Q: The target is an RloB domain-containing protein from Aeromonas: MKRKKILKKTLIFVGEGVAERVFLLHLRSFFSDGSLAITVKSAGGKGPEHIIDDAIRTWQCEGYDYCAVLLDTDIAWPNKIVKEANQRGVLLIGSSPCIEGYLLKLLGHPVPVESRICKSKLDELGFGPTTDKKSFERHLSQDVISKHLKGDCQDEVIYKVNLAMKGVAFK

The starting nanobody, numbered sequentially like the target, is: EVQLVESGGGLVQPGRSLTLSCAASGFTISDYVIGWYRQAPGKQRELVAAISDNGSYIADSVKGRFTISRDNAKNSIYLQMNSLRPEDTALYYCAAHDSFSFEQYWGQGTQVTVSS

Computed backbone of the complex, before any changes:
Amino acid sequence: MKRKKILKKTLIFVGEGVAERVFLLHLRSFFSDGSLAITVKSAGGKGPEHIIDDAIRTWQCEGYDYCAVLLDTDIAWPNKIVKEANQRGVLLIGSSPCIEGYLLKLLGHPVPVESRICKSKLDELGFGPTTDKKSFERHLSQDVISKHLKGDCQDEVIYKVNLAMKGVAFK
Amino acid sequence: EVQLVESGGGLVQPGRSLTLSCAASGFTISDYVIGWYRQAPGKQRELVAAISDNGSYIADSVKGRFTISRDNAKNSIYLQMNSLRPEDTALYYCAAHDSFSFEQYWGQGTQVTVSS
Repeated sequence: MKRKKILKKTLIFVGEGVAERVFLLHLRSFFSDGSLAITVKSAGGKGPEHIIDDAIRTWQCEGYDYCAVLLDTDIAWPNKIVKEANQRGVLLIGSSPCIEGYLLKLLGHPVPVESRICKSKLDELGFGPTTDKKSFERHLSQDVISKHLKGDCQDEVIYKVNLAMKGVAFK
Repeated sequence: EVQLVESGGGLVQPGRSLTLSCAASGFTISDYVIGWYRQAPGKQRELVAAISDNGSYIADSVKGRFTISRDNAKNSIYLQMNSLRPEDTALYYCAAHDSFSFEQYWGQGTQVTVSS
């Protein structure tokens, strides 16, 4: 008697850099409900166009069902690449001005306009290396993350990642 | 003109059930992520459940007690609330958003009160 197994749908979640990858893996531990097979990677390039192009290529070449991208907003996203991503159904999620700025917000601190200042302020708070999963485990508990699923949370990075990791966000 | 109209709220005793309905007009619900939110007095509004063509989400605080469903023919979304507790007392809102744009629409809410 042969066993039948229904394959899960697959999501490729591309972070701009290693910090985004580690953050997304941390969020996956809370948000994944087993309905999707979620793969997280970091992009190998710079600038929003290259990051989004890398994600589209990975998605198409490796045959994922869904694609989402987490990237900084401190450099404006060209309208043309945003339009292409939307037409293809690639979800774009922006951290403002950068991932370190969003981490400050999650920890209840003011978010400086400049990405360089966000990075130095996070360092002053003793967050630890953003390439180390223990930094996230120590500072971003479920309680901290859950606070940001309230209010007008539809614009929050946490909300968008949650719904993406459950497949709800995709067409 | 886009509208979301909630109904089905009321006063119920603990342990009982309610079904909330959200009727949409002016757009097709299958093109949006539809969510149920609630706001208790003195508390922040929270996402309770969400649904799209591709999946659904139920908040941990109500998992196992609440379910979300939709009826595309009636252009409507439902929240089935079982085993209600006093802490479920809140104003319940229906909201729609498109993950790929800034469009979002909110209903006016329906009150659920769970008390002896």

A: All structures and binding effects here are computed predictions, with no experimental measurement behind them.

Q: True or false: the H97F+S101D variant would outperform the starting design.

A: False, it is predicted to underperform, so the start remains the reference. In the binder's CDR3, Phe97 keeps the histidine's contacts with target Gln154 and Tyr159 and adds Leu163. Asp101 grazes target Asn86, where serine had no steady partner, and binder Phe102 settles against target Lys160. These added contacts do not explain the decline, and neither swap can be blamed alone.

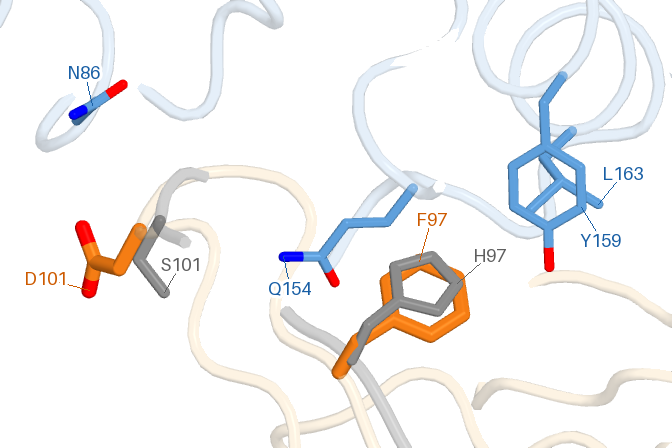
H97F+S101D near target Asn86, Gln154, Tyr159 and Leu163, with old side chains gray, new ones orange and target residues blue. Only one of the repeated predictions is pictured each time, with dashes for its possible hydrogen bonds; the discussion ignores those that don't recur across predictions.

Q: Is S99L likely to be harmful to binding?

A: No, it is predicted to help, and this variant becomes the reference. Ser99 in CDR3 touches target Ala169 and hydrogen-bonds to its backbone. Leucine gives up that bond but lies against target Tyr159 and Leu163 as well as Ala169. Covering this hydrophobic patch is probably worth more than the serine's polar contact.

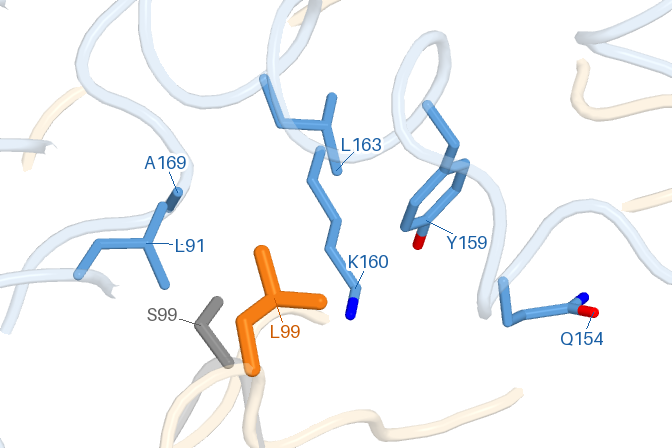
S99L among target residues including Tyr159, Leu163 and Ala169.

Q: Does the G55Y+F100Q variant lose affinity for the target?

A: Yes, predicted affinity falls sharply. In CDR2, Tyr55 reaches target Lys9, Tyr66, Gly167 and Val168, where glycine made only glancing contact. Binder Ser52 gains a bond to the target Phe170 backbone, but binder Asn54 loses its own bonds to that backbone and to Tyr66. In CDR3, Phe100 spans target Asn86, Gly89, Val90, Leu91, Phe170 and Lys171, while glutamine retains only Asn86. Either the missing ring or the disturbed CDR2 could be responsible.

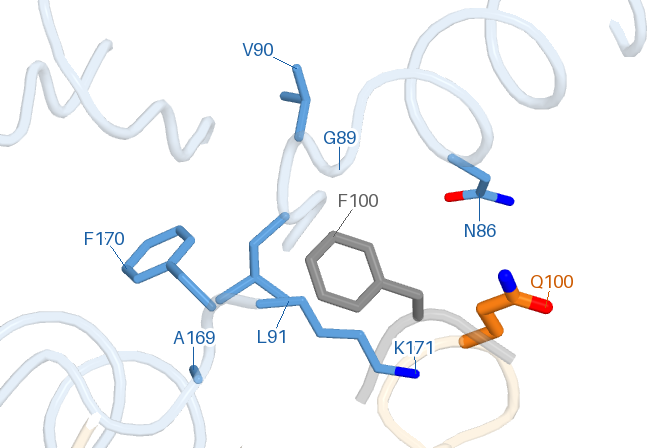
F100Q beside target residues including Asn86, Val90, Leu91 and Phe170.

Q: Would you expect I34M+L99F to loosen the binder's hold?

A: No, the modelled hold tightens, and both swaps enter the reference. Position 34 in CDR1 has no steady target contact with either side chain. Phe99 stays against target Leu163 and Ala169 but leaves Tyr159. Elsewhere, binder Leu47 meets target Leu163 and binder Gln104 hydrogen-bonds to target Gln154. The larger ring may fill the hydrophobic patch better, though this trial cannot separate its effect from the methionine's.

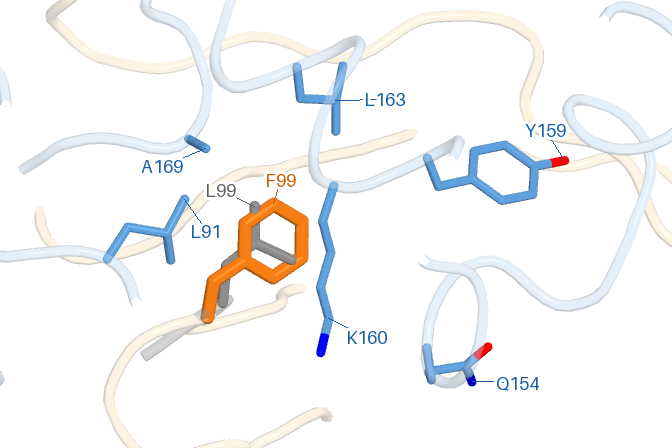
L99F with nearby target residues, including Tyr159, Leu163 and Ala169.

Q: True or false: N54I would improve on the reference.

A: False, it is expected to bind less well. Asn54 in CDR2 hydrogen-bonds to target Tyr66 and to the backbone of Phe170 and Lys171, at the target's C-terminal end. Isoleucine rests against target Tyr66, Gly167 and Phe170, but its side chain cannot form hydrogen bonds, which plausibly accounts for the cost. Binder Tyr57 also loses touch with target Asn162.

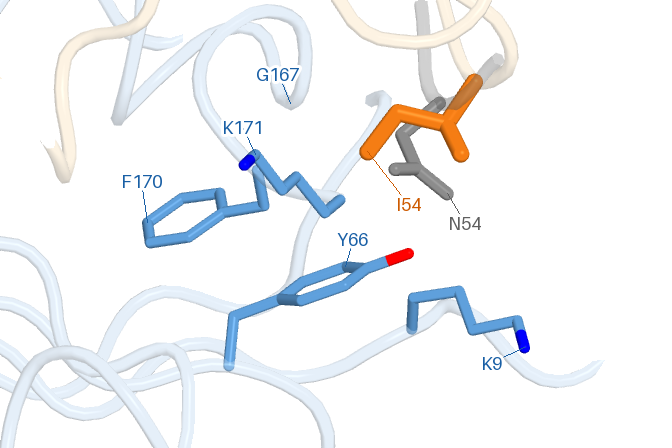
N54I near target Lys9, Tyr66, Gly167, Phe170 and Lys171.

Q: Is I51V likely to harm binding?

A: No, it is predicted to be neutral, and the reference keeps Ile51. Both side chains at this CDR2 position only brush target Val168, so trimming a methyl group seems to remove nothing the interface relies on.

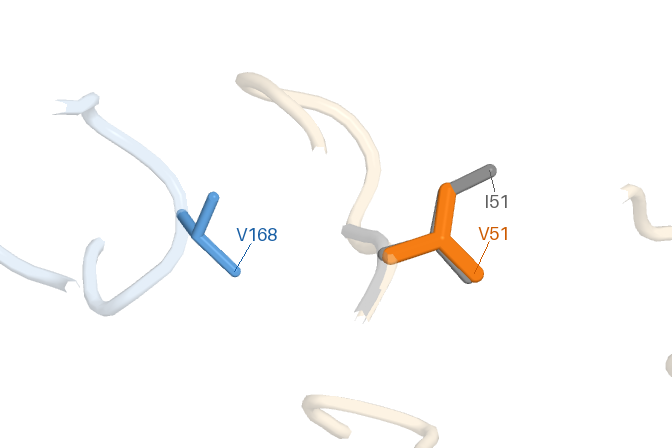
I51V beside target Val168.

Q: Does the N54L variant lose affinity?

A: Yes, and the computed loss is large. Leucine touches target Tyr66 and Phe170 but forfeits the asparagine's hydrogen bonds to Tyr66 and the terminal backbone. Nonpolar contact again appears a poor substitute for those bonds. The contacts do not show why leucine fares worse than isoleucine.

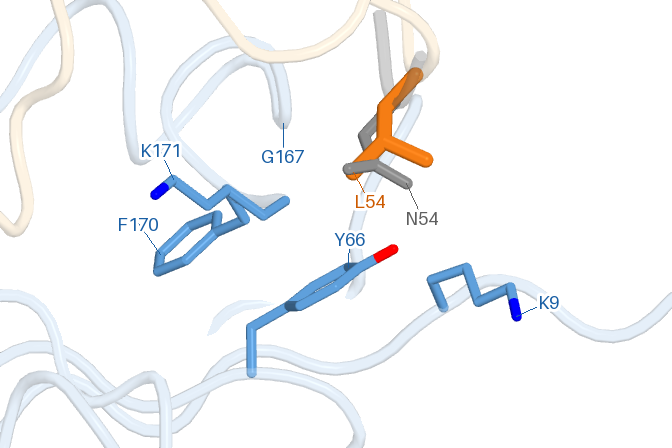
N54L with target residues including Tyr66, Phe170 and Lys171.

Q: Would you expect N54E to loosen the hold?

A: Yes, it loosens in the prediction. Glutamate keeps a hydrogen bond to target Tyr66 and adds a salt bridge to Lys9. It still touches target Phe170 and Lys171 but no longer bonds to their backbone, and binder Tyr57 parts from target Asn162. An amide can donate hydrogen bonds whereas a carboxylate only accepts them, which may be why the new salt bridge is not enough.

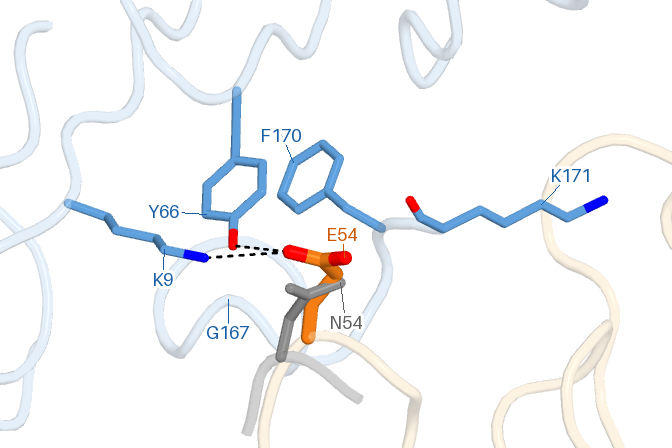
N54E among target residues including Lys9, Tyr66, Phe170 and Lys171.

Q: True or false: the V33Y variant would outperform the reference.

A: False, the two are predicted to tie, and Val33 stays. This CDR1 valine sits against target Val168 and Ala169. Tyrosine keeps Val168, leaves Ala169, reaches Leu163 and hydrogen-bonds to Tyr159, while binder Phe99 gains target Leu91 and Lys160. However, binder Leu47, Phe100 and Gln104 lose links to target Leu163, Asn86 and Gln154, respectively, so the gains and losses may cancel.

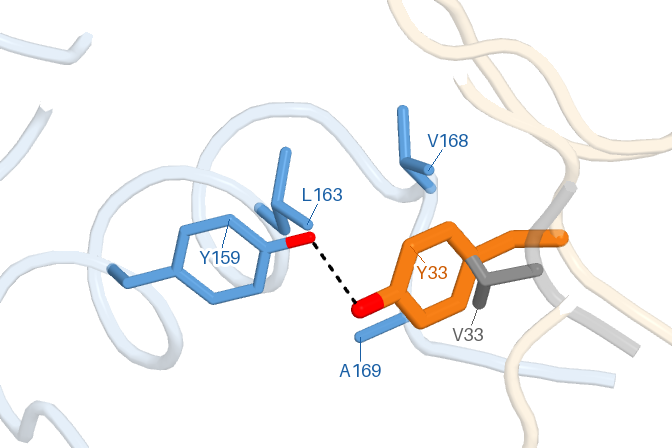
V33Y near target Tyr159, Leu163, Val168 and Ala169.

Q: Is V33I likely to be harmful?

A: No, the computed effect is neutral, and the reference stands. Isoleucine meets the same target residues as valine, Val168 and Ala169. Binder Phe99 again picks up target Leu91 and Lys160, while binder Leu47 and Phe100 slip away from target Leu163 and Asn86. Position 33 seems to tolerate extra bulk without profiting from it.

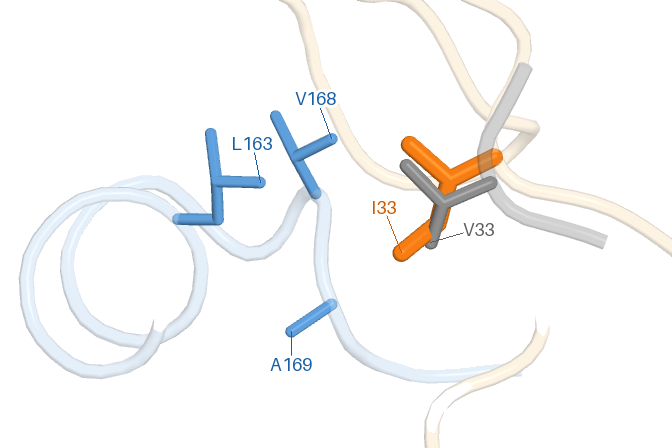
V33I beside target Leu163, Val168 and Ala169.

Q: Does S52G cost the binder affinity?

A: Yes, predicted affinity drops. Ser52 in CDR2 nestles against target Val168 and hydrogen-bonds to its backbone, whereas glycine hardly reaches it. Binder Leu47 and Tyr57 also lose target Leu163 and Asn162, although binder Arg45 gains a salt bridge to target Asp152. The small hydroxyl probably helps fasten CDR2 to the target's tail.

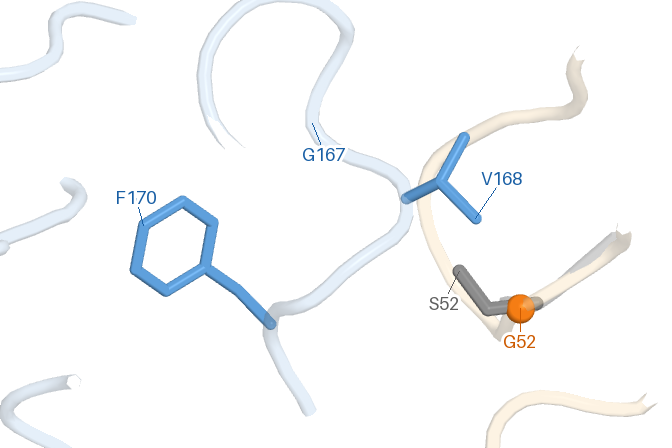
S52G near target Gly167, Val168 and Phe170.

Q: Would you expect D31N to weaken the hold?

A: No, the modelled hold is about the same, and the swap is not kept. Charged or neutral, this CDR1 residue only skims target Lys171, suggesting that its charge matters little. In the framework, Gln44 gains contact with target Gly151 and Leu47 loses target Leu163.

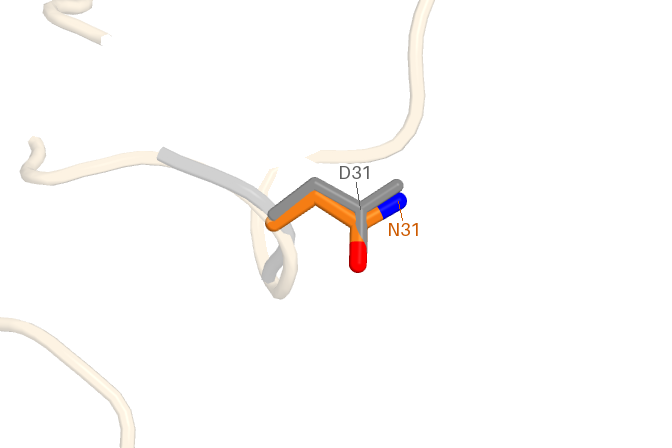
D31N, with no target residue close enough to be drawn.

Q: True or false: N54L+Y57F would bind better than the reference.

A: False, it is predicted to bind far worse. Leu54 again trades the asparagine's hydrogen bonds for simple contact with target Tyr66 and Phe170. Phe57, also in CDR2, keeps the tyrosine's contacts with target Leu163 and Lys166 but drops Asn162, and binder Leu47 loses target Leu163. Since N54L alone produces a large decline, it could account for this one without any harm from Y57F.

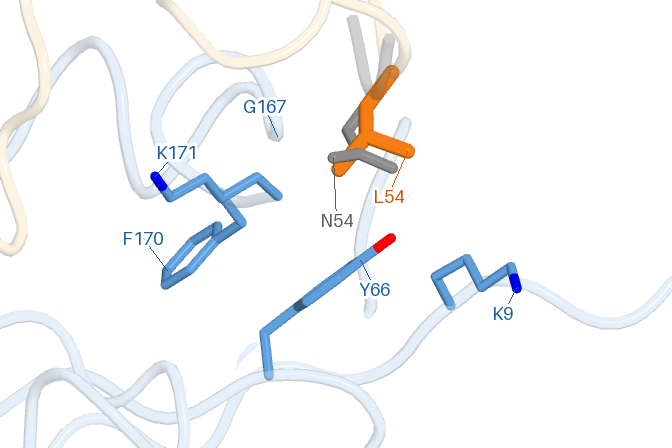
N54L amid target Lys9, Tyr66, Gly167, Phe170 and Lys171.

Q: Is F102N likely to hurt binding?

A: No, the prediction is a benefit, and this variant becomes the reference. Phe102 in CDR3 makes only marginal contact with target Lys160, while asparagine hydrogen-bonds to it. An amide oxygen is a natural partner for lysine's charged tip, and it probably serves better here than a large ring with little to lean on.

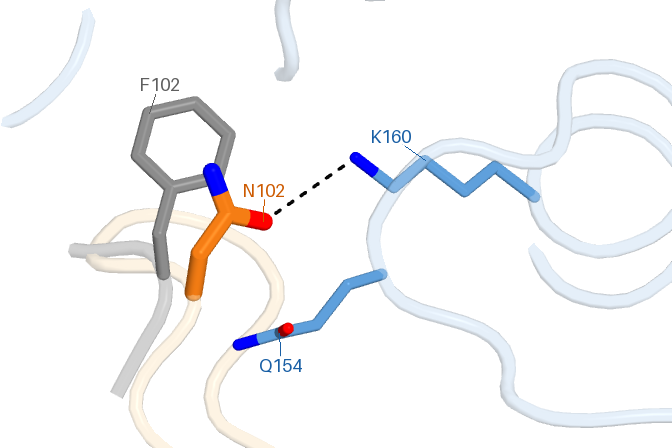
F102N beside target Gln154 and Lys160.

Q: Does the Y57F+Q104G variant lose affinity?

A: Yes, it is expected to lose affinity. Phe57 preserves the tyrosine's contacts with target Asn162, Leu163 and Lys166, but glycine at 104 in CDR3 gives up the glutamine's contact with target Gln154. That loss, or a floppier loop, is a plausible cause, although neither swap is tried alone.

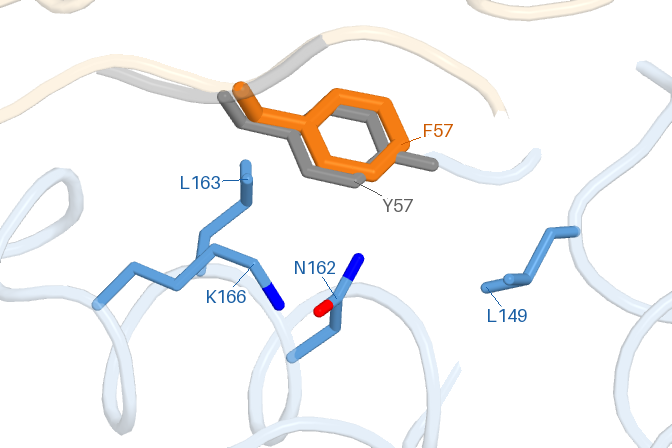
Y57F near target Leu149, Asn162, Leu163 and Lys166.

Q: Would you expect F100Y to loosen the hold?

A: No, the predicted hold is essentially unchanged, so Phe100 stays. Tyrosine occupies the same site, formed by target Asn86, Gly89, Val90, Leu91, Phe170 and Lys171, and adds a hydrogen bond to the Gly89 backbone. The ring seems to do the work, and the new bond may only repay the cost of taking a hydroxyl out of water.

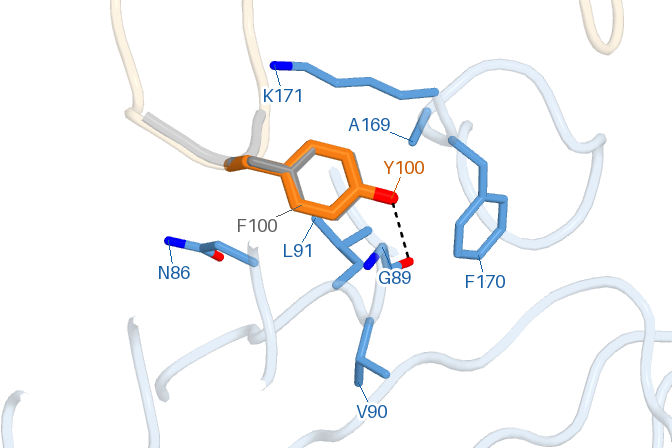
F100Y among target residues including Asn86, Gly89, Leu91 and Phe170.

Q: True or false: the N54Q+G55V variant would outperform the reference.

A: False, they tie in the prediction, and the reference is retained. Gln54 exchanges the asparagine's contacts for a hydrogen bond to target Lys9, while Val55 presses on target Gly167 and Val168, a stretch glycine scarcely engages. Binder Gln44, Arg45 and Gln104 gain links to target Lys150, Gln154 and Asp155, respectively, as binder Glu46 and Leu47 lose contacts. The new interactions may offset the missing Asn54 bonds, but neither swap can take the credit alone.

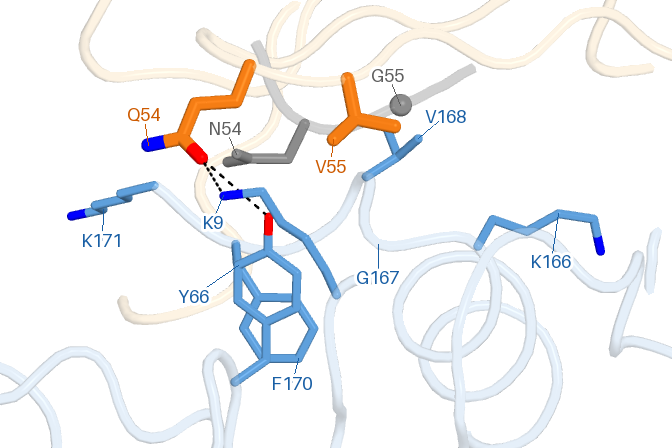
N54Q+G55V with target residues including Lys9, Tyr66, Gly167 and Val168.

Q: Is S52T+Q104E likely to be harmful?

A: Yes, it is predicted to be very harmful. Thr52 still touches target Val168 but lacks the serine's backbone bond, and binder Asn54 loses its bonds to target Tyr66 and Phe170. Glu104 retains only a trace of the contact with target Gln154. Threonine's extra methyl may crowd CDR2, though the new charge at 104 could also contribute.

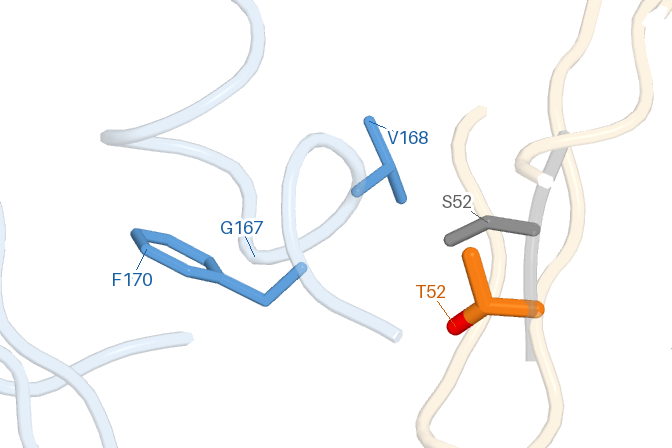
S52T beside target Gly167, Val168 and Phe170.

Q: Which design comes out best overall?

A: The one carrying I34M+S99F+F102N, which has a confidently modelled interface and is predicted to bind far better than the start. Its sequence is: EVQLVESGGGLVQPGRSLTLSCAASGFTISDYVMGWYRQAPGKQRELVAAISDNGSYIADSVKGRFTISRDNAKNSIYLQMNSLRPEDTALYYCAAHDFFSNEQYWGQGTQVTVSS

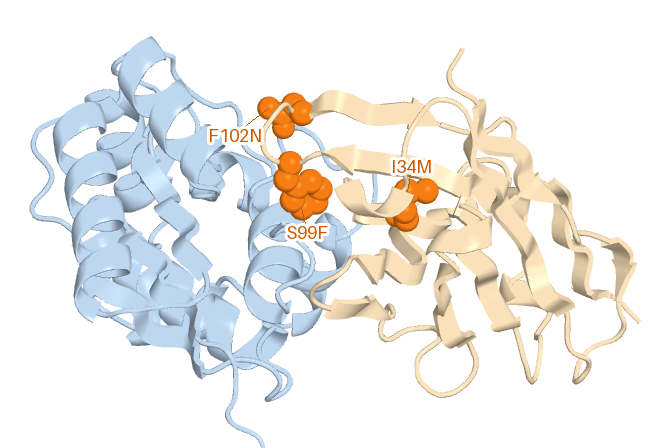
The whole final complex, with the target pale blue, the binder pale orange and the side chains that differ from the start as orange spheres.

Q: What does this target want from a binder?

A: The predictions favor hydrophobic packing from CDR3 alongside precise hydrogen bonding from CDR2. In CDR3, that means a large nonpolar residue at 99 against target Leu163 and Ala169, an aromatic ring at 100 beside target Leu91 and Phe170, and asparagine at 102 to partner target Lys160. In CDR2, they favor Ser52 and Asn54, small polar residues that bond to the backbone of the target's tail.

Around these, the best design keeps Tyr57 against target Leu163 and Lys166, framework Leu47 against target Tyr159, and salt bridges from Arg45 and Asp98 to target Asp152 and Lys171, though no trial isolates their worth. The case for keeping binder His97 and Gln104 rests only on paired swaps. Positions 31, 33 and 51 accept the replacements tried without gain.

The predictions argue against removing the side chain at 52, placing leucine, isoleucine or glutamate at 54, and probably giving up the ring at 100. Extra contacts alone are not enough: what they favor is a side chain that suits its patch and leaves the neighboring hydrogen bonds intact.